# Mutating a helical minibinder against a FrmR-family regulator

The target is a DNA-binding transcriptional regulator of the FrmR family, from Hyphomicrobiales.

Target sequence: MGNTDTGKAKLVARIRRLMGQAAAVERSVDADGDTLEILMLLSAMGGAIDGMTAEVLERHVRQKLADPDMEPDPGRADGAAVLIKAIRTYMK

Starting binder: SKRLREAAERLKRRIERMKAAEEEAKAAFNRIIEAMAKELPDSEDEEEIEEALRDAREFYARLQEALDAHLRRVERRYERLLEELERQ

Co-folded model of the target and the binder:
């Protein structure tokens, strides 16, 4: 995960927000809500999932390969930084 | 409709960016591996370095699987939009 309490807490908060978004979709469907509003909520959930995925992958790279902010070898640090940037671009 | 065409164009551009970013990720991973491998000839910790290289390659293989799965999901969404455009 990254730094234990801070990284975990941030991810858990994002997950709880996603759960709230899903509940909002359920309520809108049950109330025969506006189709465009439902589609916008679903789109926001997709973006939230992509952002969480990028964050989890970035933290995993830092833990398993190299943390660019702490790695003394410039080759590994530079490679890890580029890899993290590529993951972020991939998930946008 | 115009909105569907615009959404399909956005997904197509996103797929192209994802493929380019995956190539960049592969190049970056190879740089990391090369940096780790430079320590092998002169290291008394050769077994630890070889284990780390093996672990890094296994990690990247799983990362590639996750990236590929996400790409296929985006591609399926794009294909569905194209099918809807053909019905109009």
């Amino acid at each position: 995960m990254g730094n234990t309490d801070t990284g975990k807490a941030k991810l858990v908060a994002r997950i709880r927000r996603l759960m709230g978004q899903a509940a909002a979709v359920e309520r809108s469907v049950d109330a025969d809500g506006d189709t465009l509003e439902i589609l916008m909520l679903l789109s926001a959930m997709g973006g939230a999932i992509d952002g969480m995925t990028a964050e989890v992958l970035e933290r995993h790279v830092r833990q398993k390969l190299a943390d660019p902010d702490m790695e003394p070898d410039p080759g590994r640090a530079d490679g890890a930084a580029v890899l993290i940037k590529a993951i972020r671009t991939y998930m946008k | 409709s115009k909105r569907l065409r615009e959404a399909a164009e956005r997904l197509k551009r996103r797929i192209e960016r994802m493929k380019a970013a995956e190539e960049e990720a592969k190049a970056a991973f190879n740089r990391i591996i090369e940096a780790m491998a430079k320590e092998l000839p002169d290291s008394e910790d050769e077994e630890e370095i070889e284990e780390a290289l093996r672990d890094a390659r296994e990690f990247y293989a799983r990362l590639q699987e996750a990236l590929d799965a996400h790409l296929r999901r985006v591609e399926r969404r794009y294909e569905r939009l194209l099918e809807e455009l053909e019905r109009q």

Every structure and every statement about binding here comes from computation, and none from experiment.

## Mutant 1

The binder mutations R14->E, A25->L, M36->I and L67->I are predicted to destabilize the complex severely. The mutant has no reliable pose, so only the old contacts can guide us. R14 forms a salt bridge with target D50, which a glutamate would probably repel. M36 and L67 rest against target R76 and Y90, while A25 only grazes target L83 and A86. Any of these changes could contribute, and we keep the starting design as the parent sequence.

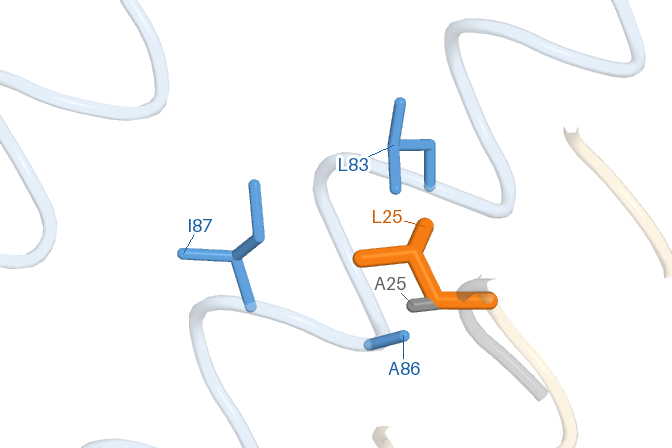
A25->L near target L83, A86 and I87, with the mutant laid onto the earlier pose, the old side chain in gray, the new one in orange and target residues in blue. In every panel, a dashed line is a polar contact in that particular model; some don't hold up in repeat predictions, and the text doesn't count them.

## Mutant 2

With E24->K and A28->G, computed binding is essentially unchanged. In the parent sequence, E24 lies against target V82 and A86, and A28 against V82 and L83. Both replacements make only glancing contact with this patch. That the looser fit costs so little suggests neither side chain is a major anchor. The mutations are not kept.

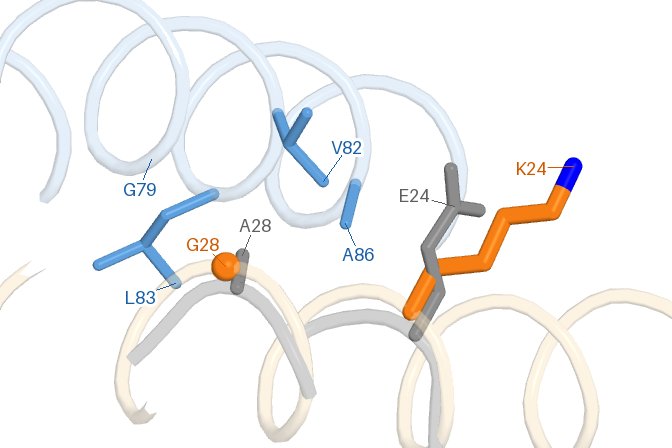
A28->G and E24->K beside target G79, V82, L83 and A86.

## Mutant 3

R3->D and H70->T leave the modelled interaction about as strong as before. R3 only brushes target L36, and the aspartate makes no lasting contact. Threonine at 70 still meets target Y90 and M91, as the histidine does, so the ring appears dispensable there. The parent sequence stays.

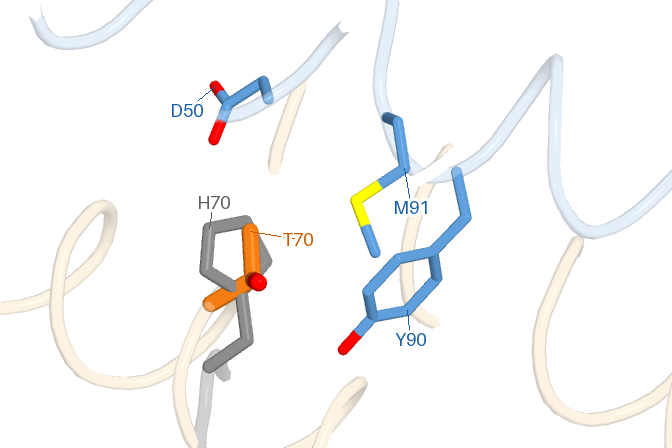
H70->T with target D50, Y90 and M91.

## Mutant 4

Computed binding goes down sharply with E22->D and A35->K, and the binder can no longer be placed with confidence. E22 normally leans on target Y90, and A35 sits against target G75 and R76. A long, positive lysine may be awkward beside that arginine, though the shortened side chain at 22 could also matter. Neither mutation is retained.

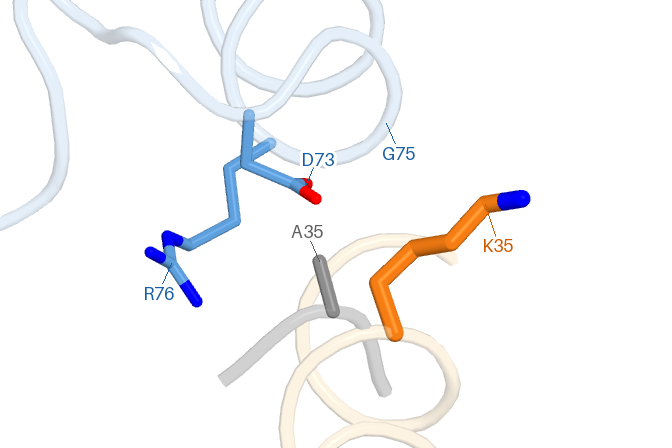
A35->K near target D73, G75 and R76.

## Mutant 5

The mutant carrying E39->D and A66->I is predicted to bind better. Where alanine makes no steady contact, I66 reaches target L57, a natural pairing of aliphatic side chains. Position 39 has no persistent partner before or after. Elsewhere, binder K38 gains a salt bridge with target D73, and binder E24 lets go of target V82. The added hydrophobic contact is the simplest explanation, although the mutations are not tested apart. Both enter the parent sequence.

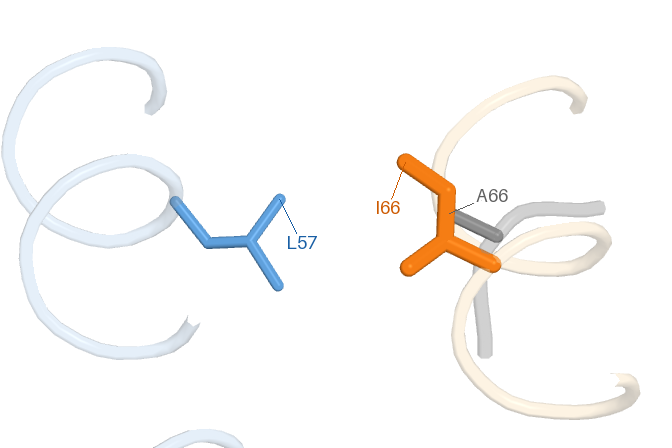
A66->I next to target L57.

## Mutant 6

Combining A21->L, A28->P, L67->K and L71->H makes the modelled interaction much weaker. The local contacts say little about why: L21 still meets target T89 and Y90, P28 still meets G79, V82 and L83, and K67 keeps the contacts with Y90, which H71 now also presses against.

Proline may distort the first helix, and lysine puts a charge in a leucine's place. Binder E22, F29 and A35 do lose their hold on target Y90, L65 and G75, respectively, although binder I32 and F59 gain contacts. The parent sequence is unchanged.

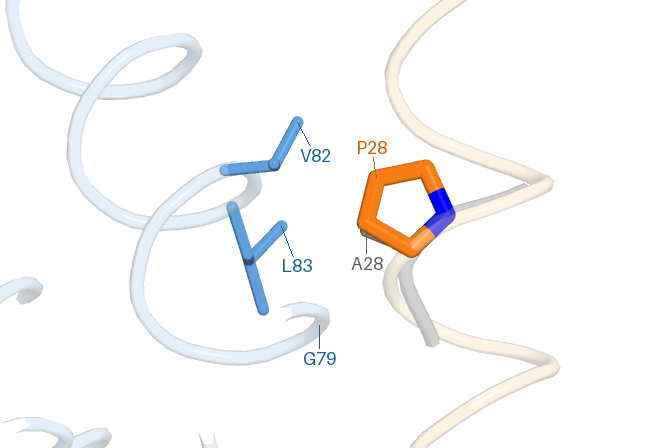
A28->P against target G79, V82 and L83.

## Mutant 7

M18->Y, A56->F, L67->F and D68->Y together are predicted to bind far worse. Several new contacts look attractive: Y18 hydrogen-bonds to the backbone of target Y90 and K92, F56 reaches target L65, and F67 adds target I87. Y68 finds no stable partner.

However, the backbone hydrogen bond from position 67 to Y90 disappears, and binder F29, I32 and F59 lose target L65, A80 and K64, respectively, with I32 and F59 picking up other neighbours. The bulky rings may disturb how the helices seat. None is carried forward.

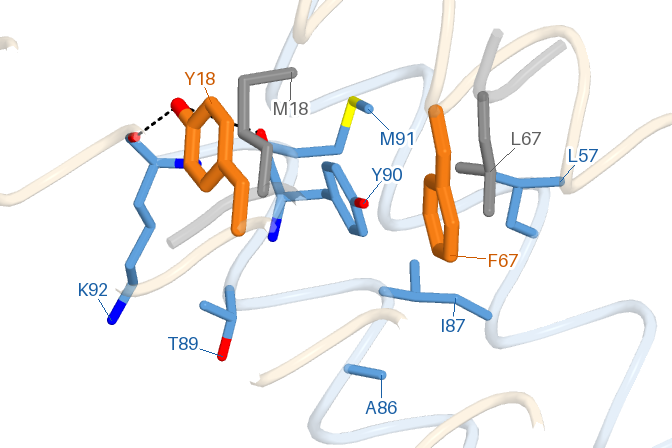
L67->F and M18->Y among target L57, A86, I87, T89, Y90, M91 and K92.

## Mutant 8

With F29->L and F59->S, computed binding falls a long way. Leucine at 29 preserves the contact with target L65. The ring of F59, though, spreads across target H60, V61, K64 and L65, and serine replaces all of that with a hydrogen bond to H60. The lost hydrophobic burial is the likely cause, and the parent sequence keeps both phenylalanines.

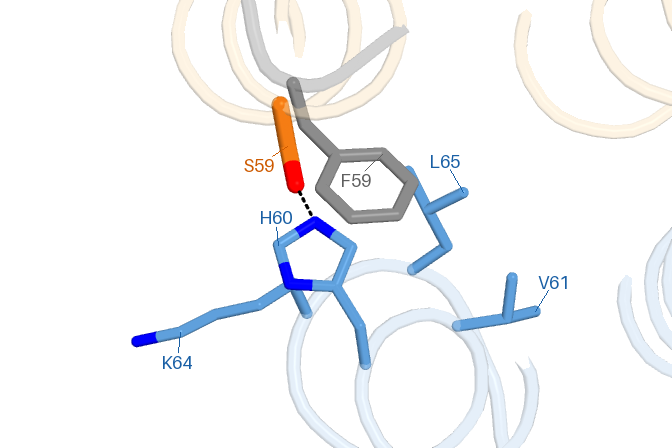
F59->S facing target H60, V61, K64 and L65.

## Mutant 9

A25->R, I32->L, D68->N and H70->Y are predicted to destabilize the complex greatly, leaving no trustworthy pose. In the parent sequence, I32 fits against target G79 and A80, H70 meets target Y90 and M91, and D68 skims Y90. A25 faces target L83 and A86, where a large charged residue seems a poor match, but the loss cannot be assigned to one mutation. All are discarded.

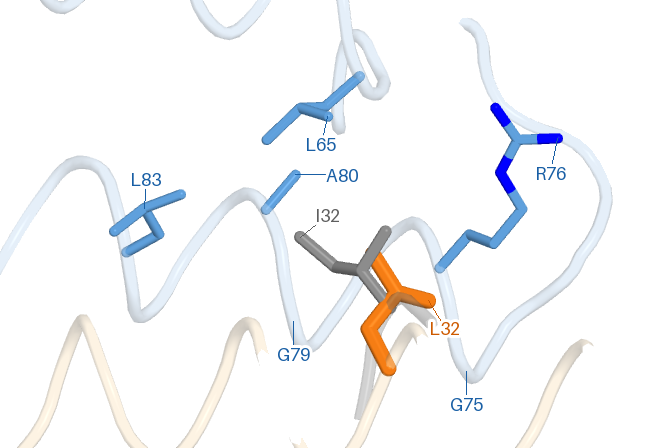
I32->L, laid onto the earlier pose, near target L65, G75, R76, G79, A80 and L83.

## Mutant 10

The pair M18->Y and A21->P is predicted to bind much worse. Y18 still lies on target Y90, P21 still touches T89 and Y90, and binder E22 and H70 even gain hydrogen bonds to Y90. Farther along, the salt bridge from binder K38 to target D73 breaks, and binder A35 and F59 leave target G75 and K64. A proline kink could shift the helix this way, but Y18 also appears in mutant 7 and remains a suspect. Neither is kept.

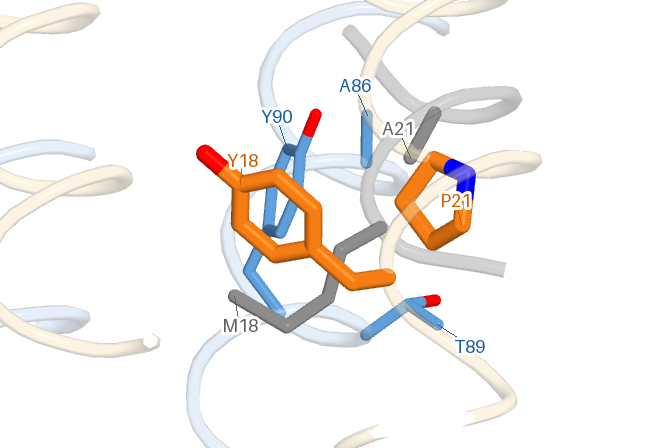
A21->P and M18->Y beside target A86, T89 and Y90.

## Mutant 11

The modelled interaction gets far weaker with A25->T, A35->Y, M36->Q and L67->E. T25 settles against target L83 and Y35 stays on target G75 and R76, but Q36 largely withdraws from R76. E67 retains its contacts with target Y90 while bringing a charge to a hydrophobic position, which is probably costly. Binder K38 loses target D73 again, F29 loses L65, and F59 trades K64 for L57. We stay with the parent sequence.

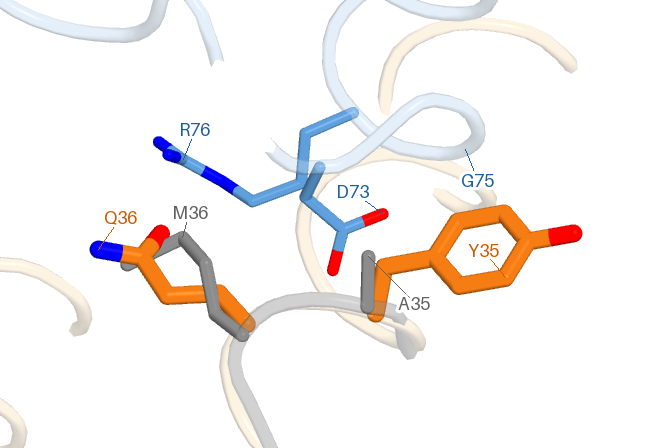
A35->Y and M36->Q near target D73, G75 and R76.

## Mutant 12

Computed binding goes up with E22->G, A35->G, I49->K and H70->Q. Q70 keeps the contact with target M91 and hydrogen-bonds to the backbone of Y90, a job well suited to its flexible amide. The glycines make only light contact, G22 with target Y90 and G35 with D73 and R76. Position 49 stays off the interface.

The neighbours rearrange too. Binder R14 exchanges its salt bridge with target D50 for a hydrogen bond to the Y90 backbone, M18 gains a backbone hydrogen bond with Y90, and A21 reaches target A86. Binder A28 and F29 lose target L83 and L65. Removing side chains may let the first helix settle differently, though no single mutation can take the credit. The whole set joins the parent sequence.

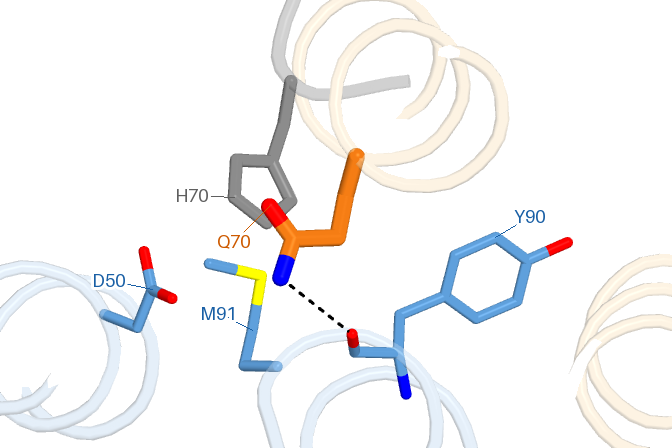
H70->Q with target D50, Y90 and M91.

## Mutant 13

A21->E, A28->V, R31->Q and D39->V are predicted to destabilize the complex. E21 hydrogen-bonds to target T89 and reaches K85 but leaves Y90, while V28 keeps the alanine's partners. Q31 gives up the arginine's salt bridge with target D78. V39 escapes the like charges of target E71 and D73, but sacrifices the salt bridge that D39 now makes with R76. Those lost ion pairs plausibly outweigh the gains, and the parent sequence stands.

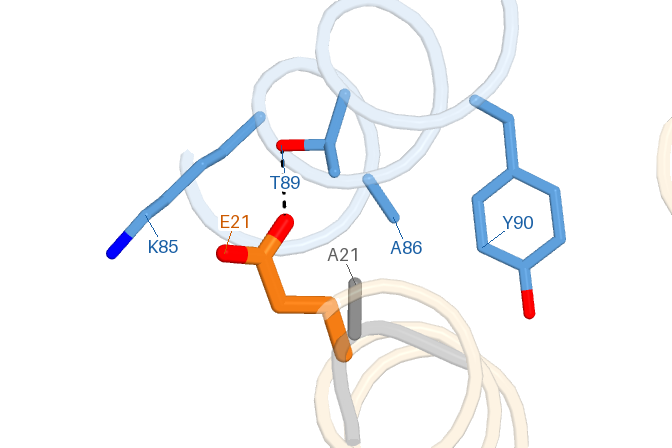
A21->E beside target K85, A86, T89 and Y90.

## Mutant 14

Introducing R14->W, G22->I, R31->W and G35->E sends computed binding steeply down, with no dependable pose. Tryptophan cannot reproduce the salt bridge from R31 to target D78, and is unlikely to match the hydrogen bonds from R14 to the backbone of target Y90 and K92. Both glycine sites also gain bulk, with E35 bringing a negative charge near target D73. These are possible causes only, and nothing is kept.

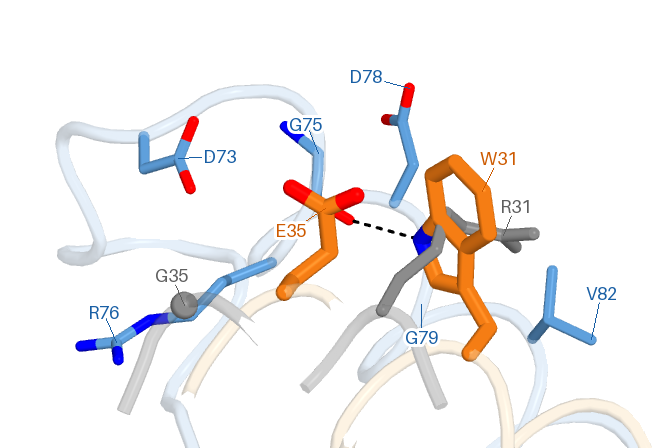
R31->W and G35->E near target D73, G75, R76, D78, G79 and V82.

## Mutant 15

The I32->F and G35->I mutant is predicted to bind worse. I32 nestles against target L65, G79 and A80, whereas the phenylalanine leaves G79 and A80 to lie against L65, A66 and R76. I35 presses on target G75 and R76. Despite gains elsewhere, including a salt bridge from binder E24 to target K85, binder M36 loses R76 and K38 loses D73. The extra bulk probably displaces this end of the helix, so the parent sequence is retained.

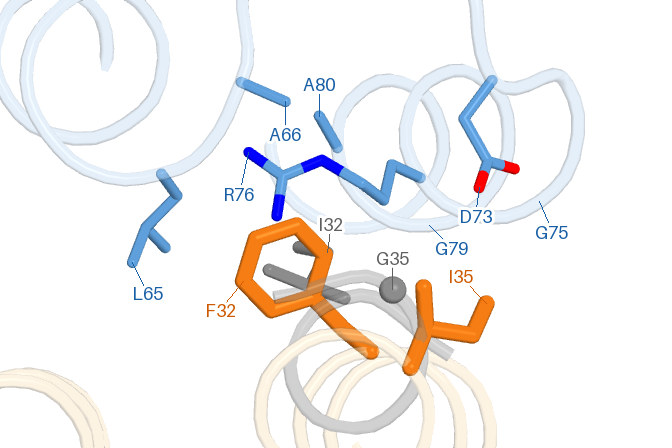
I32->F and G35->I among target L65, A66, D73, G75, R76, G79 and A80.

## Mutant 16

With A28->F and M36->F, the modelled interaction gets weaker. F28 touches target G79 and V82, just as alanine does. F36 only skims target K64, L65 and R76, whereas the flexible methionine lies firmly along R76. Binder E24 and Y60 gain contacts, but the salt bridge from K38 to target D73 is lost. The rings seem to fit this region poorly, and neither is adopted.

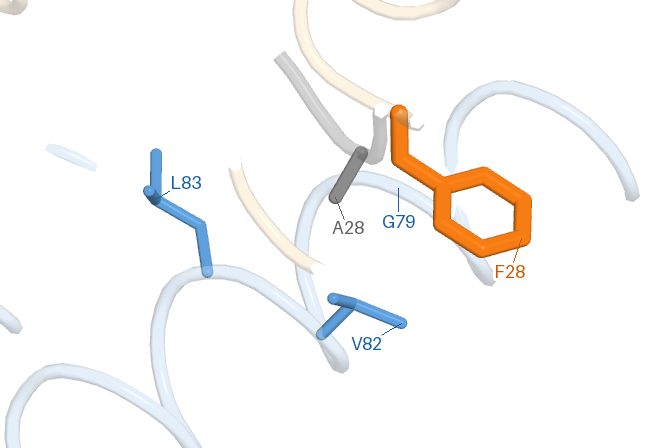
A28->F against target G79, V82 and L83.

## What the predictions favor

The best design is mutant 12, which is predicted to bind far better than the start and has a confidently modelled interface. It carries E22->G, A35->G, E39->D, I49->K, A66->I and H70->Q.

Final binder: SKRLREAAERLKRRIERMKAAGEEAKAAFNRIIEGMAKDLPDSEDEEEKEEALRDAREFYARLQEILDAQLRRVERRYERLLEELERQ

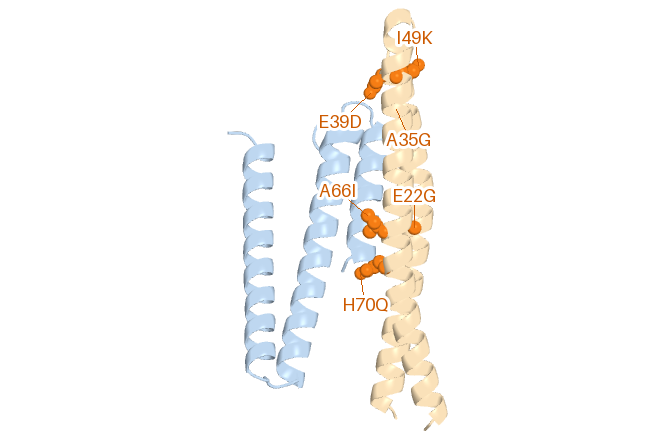
The whole final complex, with the target in pale blue, the binder in pale orange and side chains that differ from the start as orange spheres.

On the binder's second helix, the predictions favor hydrophobic residues: a large ring at 59 over target L57, H60, V61 and L65, and aliphatic side chains at 63, 66 and 67 against L57, L83, I87 and Y90. On the first helix they favor small residues at 21, 22, 28 and 35, isoleucine at 32 over target G79 and A80, and flexible methionines at 18 and 36.

Polar residues complete the modelled interface. Binder R14 and Q70 hydrogen-bond to the target's C-terminal backbone, while binder R31, K38, D39 and R73 pair with target D78, D73, R76 and D50, respectively.

The predictions argue against helix prolines, added bulk at 25, 32 or 35, replacing L67, shrinking F59 and removing the salt bridges at 31 and 39. Because mutations always come in groups, each of these preferences is an inference.